How can a small protein cover exposed aromatic and aliphatic side chains while also accommodating the glutamates and lysines among them? This is the problem posed by a site on the target, an integron-associated effector binding protein domain-containing protein from Erysipelothrix. Every structure here, and every gain, loss or tie, is computed rather than measured.

Target sequence: MNLFIREDIRTNSLDDPEFEQKLTSMWERFNTSLPHYDAAKYAVYTDYKTDYKGLYSLGLATEYEQTSELLVVDDRNDYQVFPVDVADKFGVLNTWKLIWSLETSGKLKRAYTIDFEKYYEDGRIDIFIAVE

Starting minibinder, the first running best: LKVLSPEEALKTIEELADMAKRIKGSYPPSGVEYLLFKMHDLIKNGELKSEEGRRKFKDYGARLESLLEEFPEYEEILESDEFKELQRFVERQ

Backbone model:
């Protein structure tokens, strides 16, 4: 699967004092660039320094509009898919909390290659976690 | 303005998150939604019973206000009764 990165940031959510500003600014730039986009959208997590507690890159991506930054998601990667409860106001964030809980307890073995959130046209959201 | 119980503060935070989603769309969570989540989680887990939890909660509240003030599109949230009630709840901790 080919993803064209439109916006990205380098951060760690635990220690970055600018994390919330970086997220909000990145989101604003993405929406401004694609005001009538109606296909699936992706939030892509790459370049992990260590695990989810360390530095990583977060990008907003599309499948069809070319940019200067192409990310190839290898179809040979194994993924565990976590459906998000879209009725939950914090559904995406609560699903990440579940993922971290499963990892910390040893029930999920993350590969830390490329993980992504897929935002479907119909309003569904899935989180794809690369597993060992 | 209403004086919030912890349970009412959870609901108020959820309402503010819904406002933030309407302003930025249904895309990935914004920094505003992230801060609201962290505050919600502290209340839900009973962490406001400790001095450390209250300190974190006040810090997130200050960061939330600062972030909302930075972006003009969030003026609706800054002026809402929900946000003012949350601010008072933060101050009481």
């Amino acid at each position: 699967m080919n993803l064209f990165i439109r916006e990205d940031i380098r951060t760690n959510s635990l220690d970055d004092p600018e994390f919330e500003q970086k997220l909000t600014s990145m989101w604003e730039r993405f929406n401004t660039s694609l005001p009538h986009y109606d296909a699936a959208k992706y939030a892509v997590y790459t370049d992990y320094k260590t695990d989810y507690k360390g530095l990583y890159s977060l990008g907003l991506a599309t499948e069809y509009e070319q940019t200067s930054e192409l990310l190839v998601v290898d179809d040979r990667n194994d993924y565990q898919v976590f459906p998000v409860d879209v009725a939950d106001k914090f559904g995406v964030l609560n699903t990440w909390k579940l993922i971290w809980s499963l990892e910390t307890s040893g029930k999920l073995k993350r590969a830390y290659t490329i993980d992504f959130e897929k935002y479907y046209e119909d309003g569904r959201i899935d989180i794809f976690i690369a597993v060992e | 303005l209403k004086v919030l119980s912890p349970e009412e503060a959870l609901k108020t935070i959820e309402e503010l998150a819904d406002m933030a989603k309407r302003i930025k769309g249904s895309y990935p969570p914004s920094g505003v939604e992230y801060l609201l989540f962290k505050m919600h989680d502290l209340i839900k887990n009973g962490e406001l019973k400790s001095e450390e939890g209250r300190r974190k909660f006040k810090d997130y509240g200050a960061r939330l206000e600062s972030l909302l003030e930075e972006f003009p599109e969030y003026e609706e949230i800054l002026e809402s009764d929900e946000f003012k009630e949350l601010q008072r709840f933060v101050e009481r901790q």

Each candidate carries two swaps in the running best. Swapped residues are the binder's, and the residues they touch are the target's.

Do alanine in place of Ile13, which lies against Phe90, and threonine in place of Gly31, whose backbone hydrogen-bonds to Thr24, weaken or strengthen binding?

Prediction: They weaken it greatly, and no reliable complex emerges. Threonine may crowd the close approach that glycine allows.

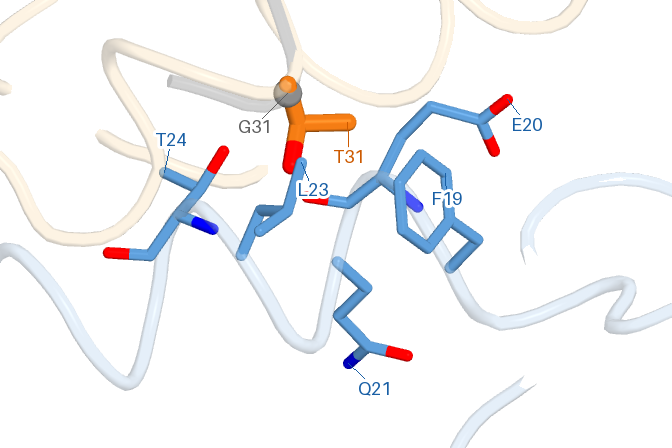
Threonine (orange) in place of Gly31 (gray), overlaid on the earlier pose near target Glu20 and Thr24 (blue). Only one of the repeated predictions is pictured each time, with dashes for its possible hydrogen bonds; the text counts only contacts that most of the models share.

With tyrosine in place of Pro29, which touches Val92 and Leu93, and leucine in place of Gly31, Thr24's partner, is binding stronger or weaker?

Prediction: Much weaker. Tyrosine keeps proline's partners, while leucine meets Glu20 and loses the Thr24 bond. Binder contacts with target Lys89 and Phe90 thin out, suggesting that added bulk disturbs the fit.

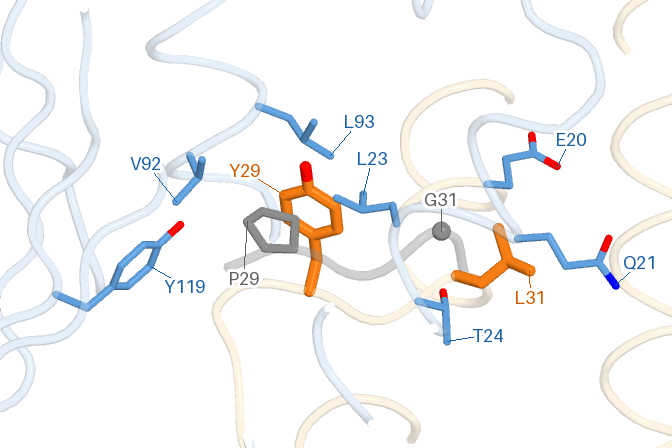
Tyrosine and leucine in place of Pro29 and Gly31, near target Thr24, Val92 and Leu93.

What happens to binding with tyrosine in place of Ser26 and glutamate in place of Asn45, which graze Tyr119 and Lys97 respectively?

Prediction: It probably stays level, and neither swap is kept. Tyrosine still only grazes Tyr119. Glutamate forms a salt bridge with Lys97, perhaps offset by the cost of shedding water.

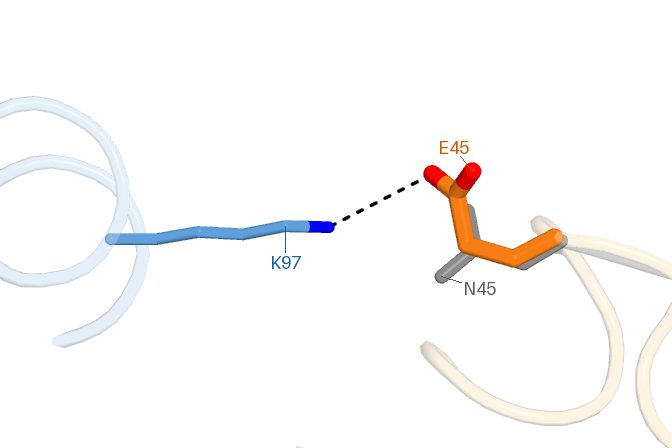
Glutamate in place of Asn45, near target Lys97.

Do histidine in place of Gly31, bonded to Thr24, and valine in place of Phe37, resting on Phe90 and Leu93, weaken or strengthen binding?

Prediction: They weaken it sharply, leaving the binder's placement uncertain. Crowding by histidine or lost aromatic packing could each contribute.

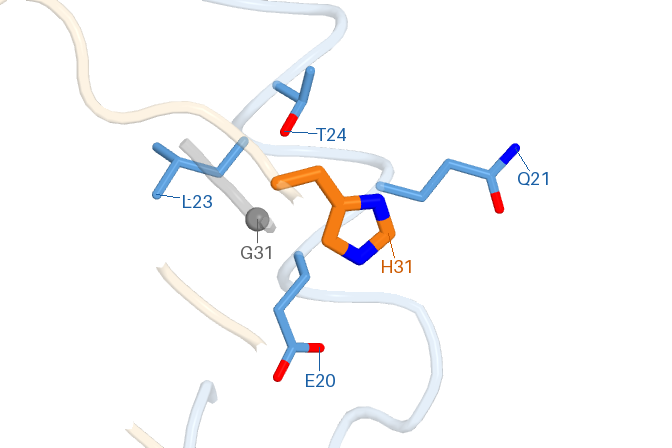
Histidine in place of Gly31, near target Glu20 and Thr24.

Is binding stronger or weaker with glutamine in place of Val32, which skims Thr24, and lysine in place of Leu35, which leans on Glu20?

Prediction: Far weaker. Glutamine hydrogen-bonds to Thr24 and lysine pairs with Glu20, though binder Lys21 loses its packing against target Lys89. These contacts do not explain so large a drop.

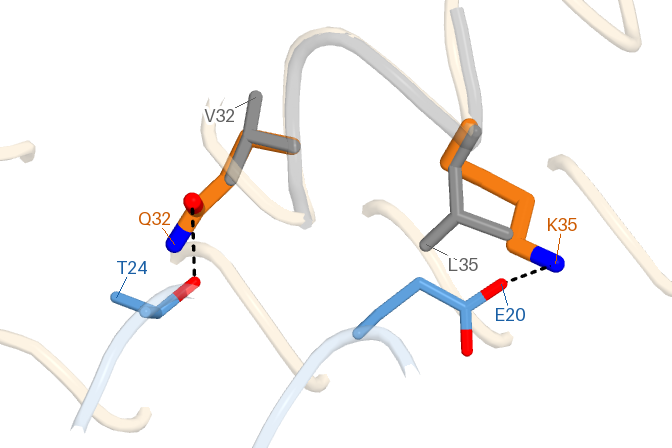
Glutamine and lysine in place of Val32 and Leu35, near target Glu20 and Thr24.

Binder Tyr27 touches Trp27 and Asn31 and hydrogen-bonds to Lys41, while Tyr34 covers Phe19 and Glu20. What happens with proline in place of Tyr27 and phenylalanine in place of Tyr34?

Prediction: Binding probably stays level, so the running best stands. Proline trades tyrosine's partners for Tyr119. Phenylalanine keeps both contacts, suggesting that the hydroxyl is dispensable.

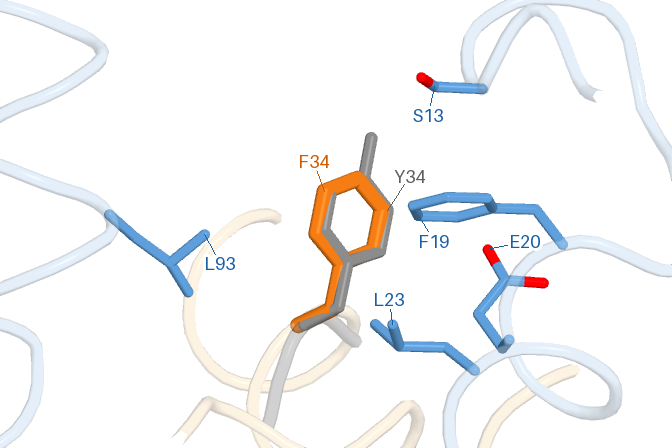
Phenylalanine in place of Tyr34, near target Phe19 and Glu20.

Do isoleucine in place of Leu67, which contacts Glu20 and Gln21, and threonine in place of Glu70, which hydrogen-bonds to Gln21, weaken or strengthen binding?

Prediction: Neither; it's steady, and the pair is dropped. Isoleucine additionally reaches Thr24, while threonine loses the Gln21 bond, so the effects may cancel.

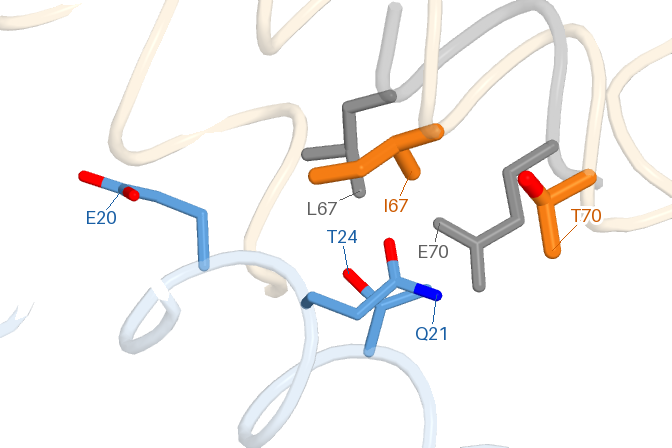
Isoleucine and threonine in place of Leu67 and Glu70, near target Gln21 and Thr24.

With glutamate in place of Leu35 and arginine in place of Leu67, two leucines that rest against Glu20, is binding stronger or weaker?

Prediction: Weaker. Glutamate finds no steady partner, arginine only brushes the target, and binder Gly31 loses its Thr24 bond. Target Glu20 may repel the new carboxylate.

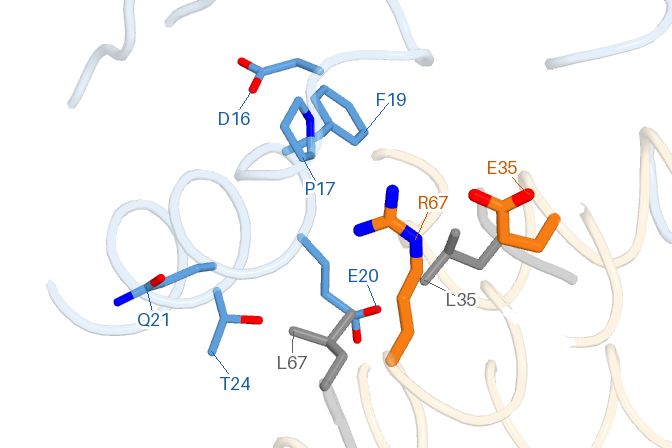
Glutamate and arginine in place of Leu35 and Leu67, near target Asp16 and Glu20.

What happens to binding with arginine in place of Gly31, bonded to Thr24, and tyrosine in place of Leu67, touching Glu20 and Gln21?

Prediction: It probably deteriorates severely. Arginine hydrogen-bonds to the Leu14 backbone and tyrosine to Glu20, but the binder shifts and the Thr24 bond disappears. Making room for these side chains may cost more than their bonds repay.

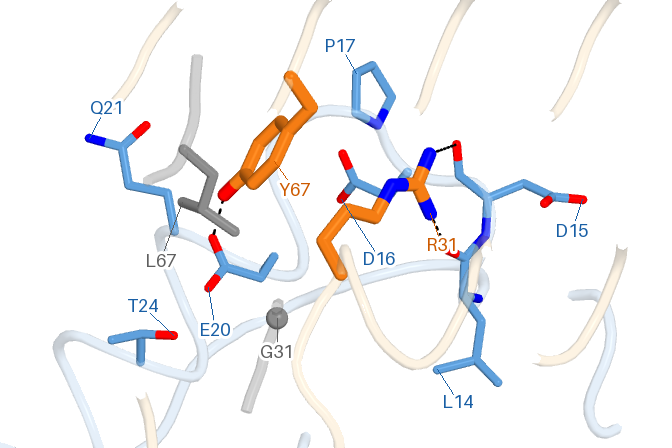
Arginine and tyrosine in place of Gly31 and Leu67, near target Leu14 and Glu20.

Do tyrosine in place of Gly31, Thr24's partner, and glutamate in place of Asp41, salt-bridged to Lys97, weaken or strengthen binding?

Prediction: They weaken it. Glutamate keeps the bridge and adds packing. Tyrosine settles against Phe19 and Glu20, its backbone now bonding to Glu20, and apparently displaces binder Tyr34 and Leu35 from that patch.

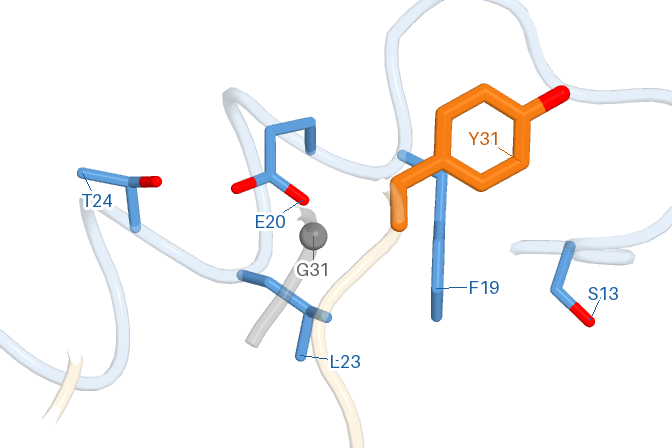
Tyrosine in place of Gly31, near target Phe19, Glu20 and Thr24.

Is binding stronger or weaker with isoleucine in place of Glu33, which grazes Phe90 and Leu93, and tyrosine in place of Phe37, which presses against both?

Prediction: Much weaker, with no dependable bound arrangement. Tyrosine's hydroxyl may suit this nonpolar patch poorly, though isoleucine could also be responsible.

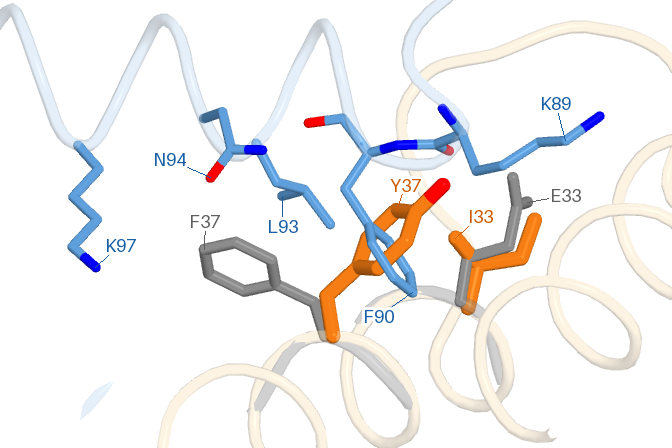
Isoleucine and tyrosine in place of Glu33 and Phe37, overlaid on the earlier pose near target Phe90 and Leu93.

What happens with tyrosine in place of Asp18, salt-bridged to Lys89, and aspartate in place of Gly31, bonded to Thr24?

Prediction: Binding probably deteriorates greatly, and no convincing complex forms. The swaps remove a charge partner for Lys89 and put an acid near target Glu20, both plausible costs.

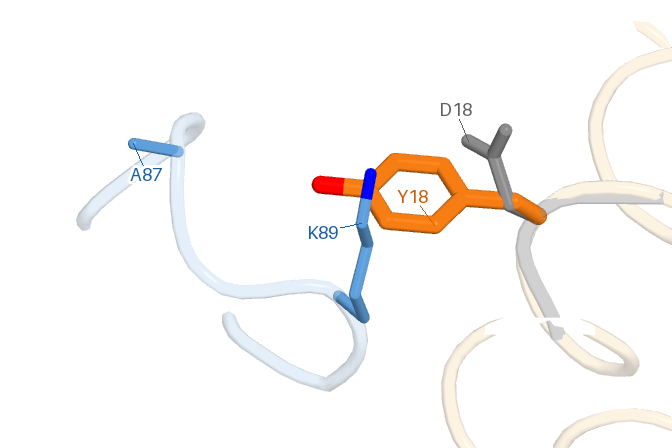
Tyrosine in place of Asp18, overlaid on the earlier pose near target Ala87 and Lys89.

Do aspartate in place of Ser30, which skims Leu23 and Thr24, and isoleucine in place of Leu67, which contacts Glu20 and Gln21, weaken or strengthen binding?

Prediction: They strengthen it, and this candidate becomes the running best. Aspartate lies against Thr24 and Trp27, isoleucine adds Thr24, and binder Lys38 pairs with target Glu20, though some contacts elsewhere lapse. A closer fit around Thr24 may explain the gain, but neither swap is tested alone.

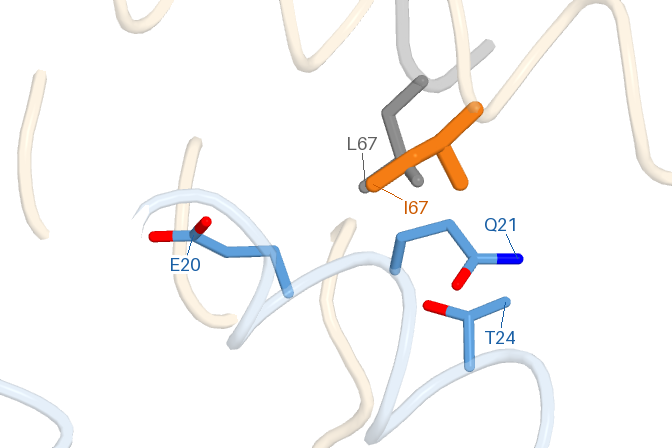
Isoleucine in place of Leu67, near target Glu20, Gln21 and Thr24.

Is binding stronger or weaker with proline in place of Glu14, now grazing Lys89 and Phe90, and histidine in place of Arg63, which touches Pro17 and pairs with Glu20?

Prediction: Far weaker than the new running best, with no trustworthy placement. Proline may disrupt the first helix, and the shorter, mostly neutral histidine is unlikely to preserve the salt bridge.

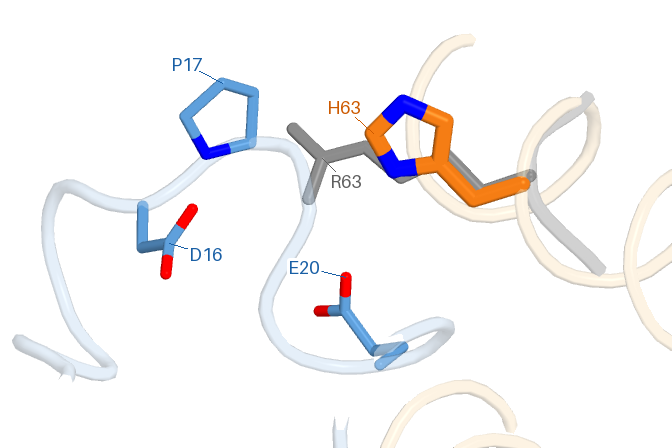
Histidine in place of Arg63, overlaid on the earlier pose near target Pro17 and Glu20.

What happens with glutamine in place of Glu14, which brushes Lys89 and Phe90, and arginine in place of Leu35, which leans on Glu20?

Prediction: Binding probably deteriorates sharply, and the modelled complex is unreliable. Together with the lysine and glutamate candidates, this suggests that binder position 35 prefers a nonpolar side chain, even beside an acid.

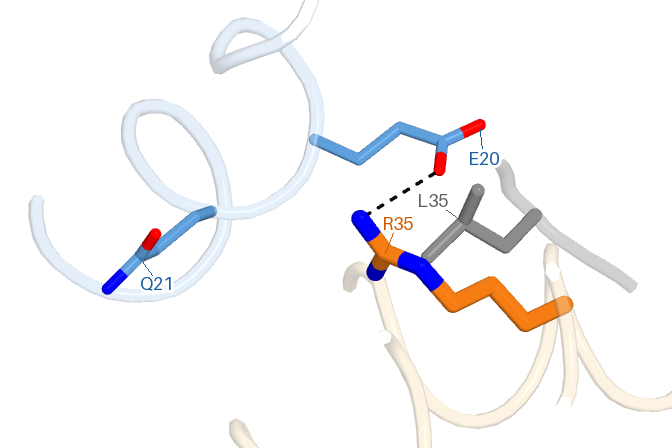
Arginine in place of Leu35, near target Glu20 and Gln21.

Do asparagine in place of Glu70, hydrogen-bonded to Gln21, and isoleucine in place of Glu73, close to the like-charged Glu28, weaken or strengthen binding?

Prediction: They weaken it greatly, leaving no well-defined complex. The contacts offer little explanation, since repulsion should ease and an earlier candidate tolerates losing the Gln21 bond.

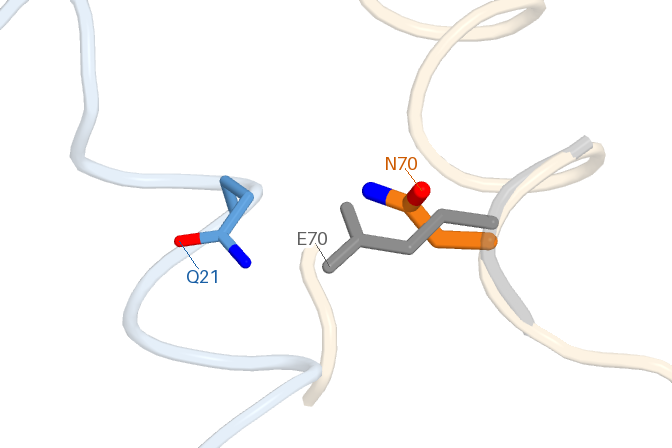
Asparagine in place of Glu70, overlaid on the earlier pose near target Gln21.

Is binding stronger or weaker with valine in place of Tyr34, now against Phe19 and Leu93, and glutamate in place of Asp41, paired with Lys97?

Prediction: Stronger, and both swaps are kept. Valine touches Glu20 and Leu93, while glutamate retains the bridge and also lies along Lys97. The smaller hydrophobe, the longer acid or both may improve the fit.

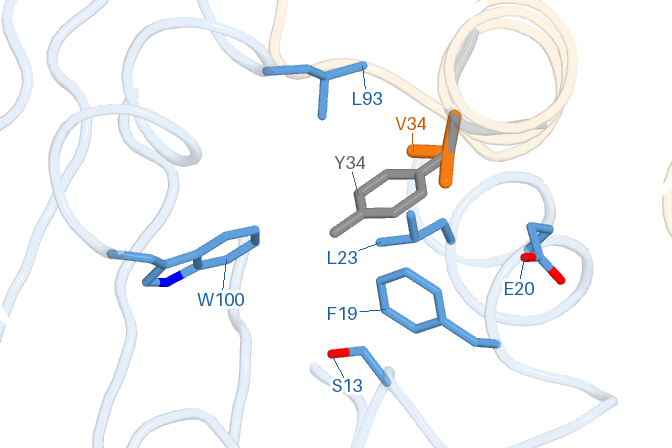
Valine in place of Tyr34, near target Phe19, Glu20 and Leu93.

This last candidate is the overall best, predicted to bind far better than the start and modelled with a confident interface. It carries Asp30, Val34, Glu41 and Ile67.

Final sequence: LKVLSPEEALKTIEELADMAKRIKGSYPPDGVEVLLFKMHELIKNGELKSEEGRRKFKDYGARLESILEEFPEYEEILESDEFKELQRFVERQ

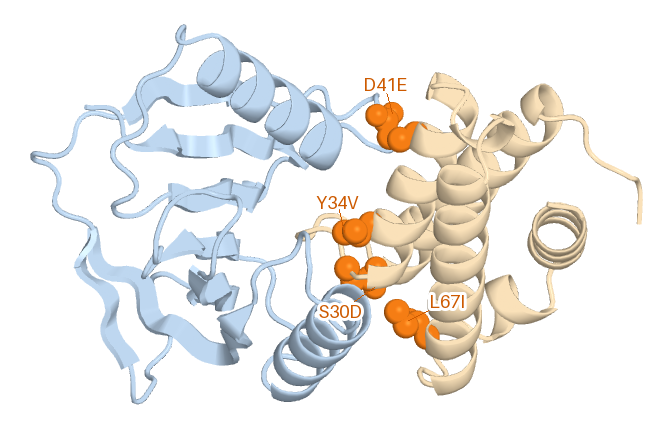
The final complex, with the target pale blue, the binder pale orange and side chains that differ from the start as orange spheres.

The predictions favor a binder with a nonpolar center. Its Ala17, Leu36, Phe37 and His40 gather around target Phe90, and its loop residues Tyr27, Pro28 and Pro29 cover target Trp27, Tyr119, Val92 and Leu93. They favor glycine at binder position 31, bonding to target Thr24, with aspartate at 30 and compact hydrophobes at 34, 35 and 67. Around these, binder acids at 18 and 41 meet target Lys89 and Lys97, and bases at 38 and 63 meet target Glu20.

Because the swaps come in pairs, blame for any one is an inference. Still, the predictions argue against a side chain at binder position 31, a charge at 35, proline in the first helix, and replacing Phe37 or the Glu70 and Glu73 pair. An extra hydrogen bond or salt bridge does not by itself assure better predicted binding.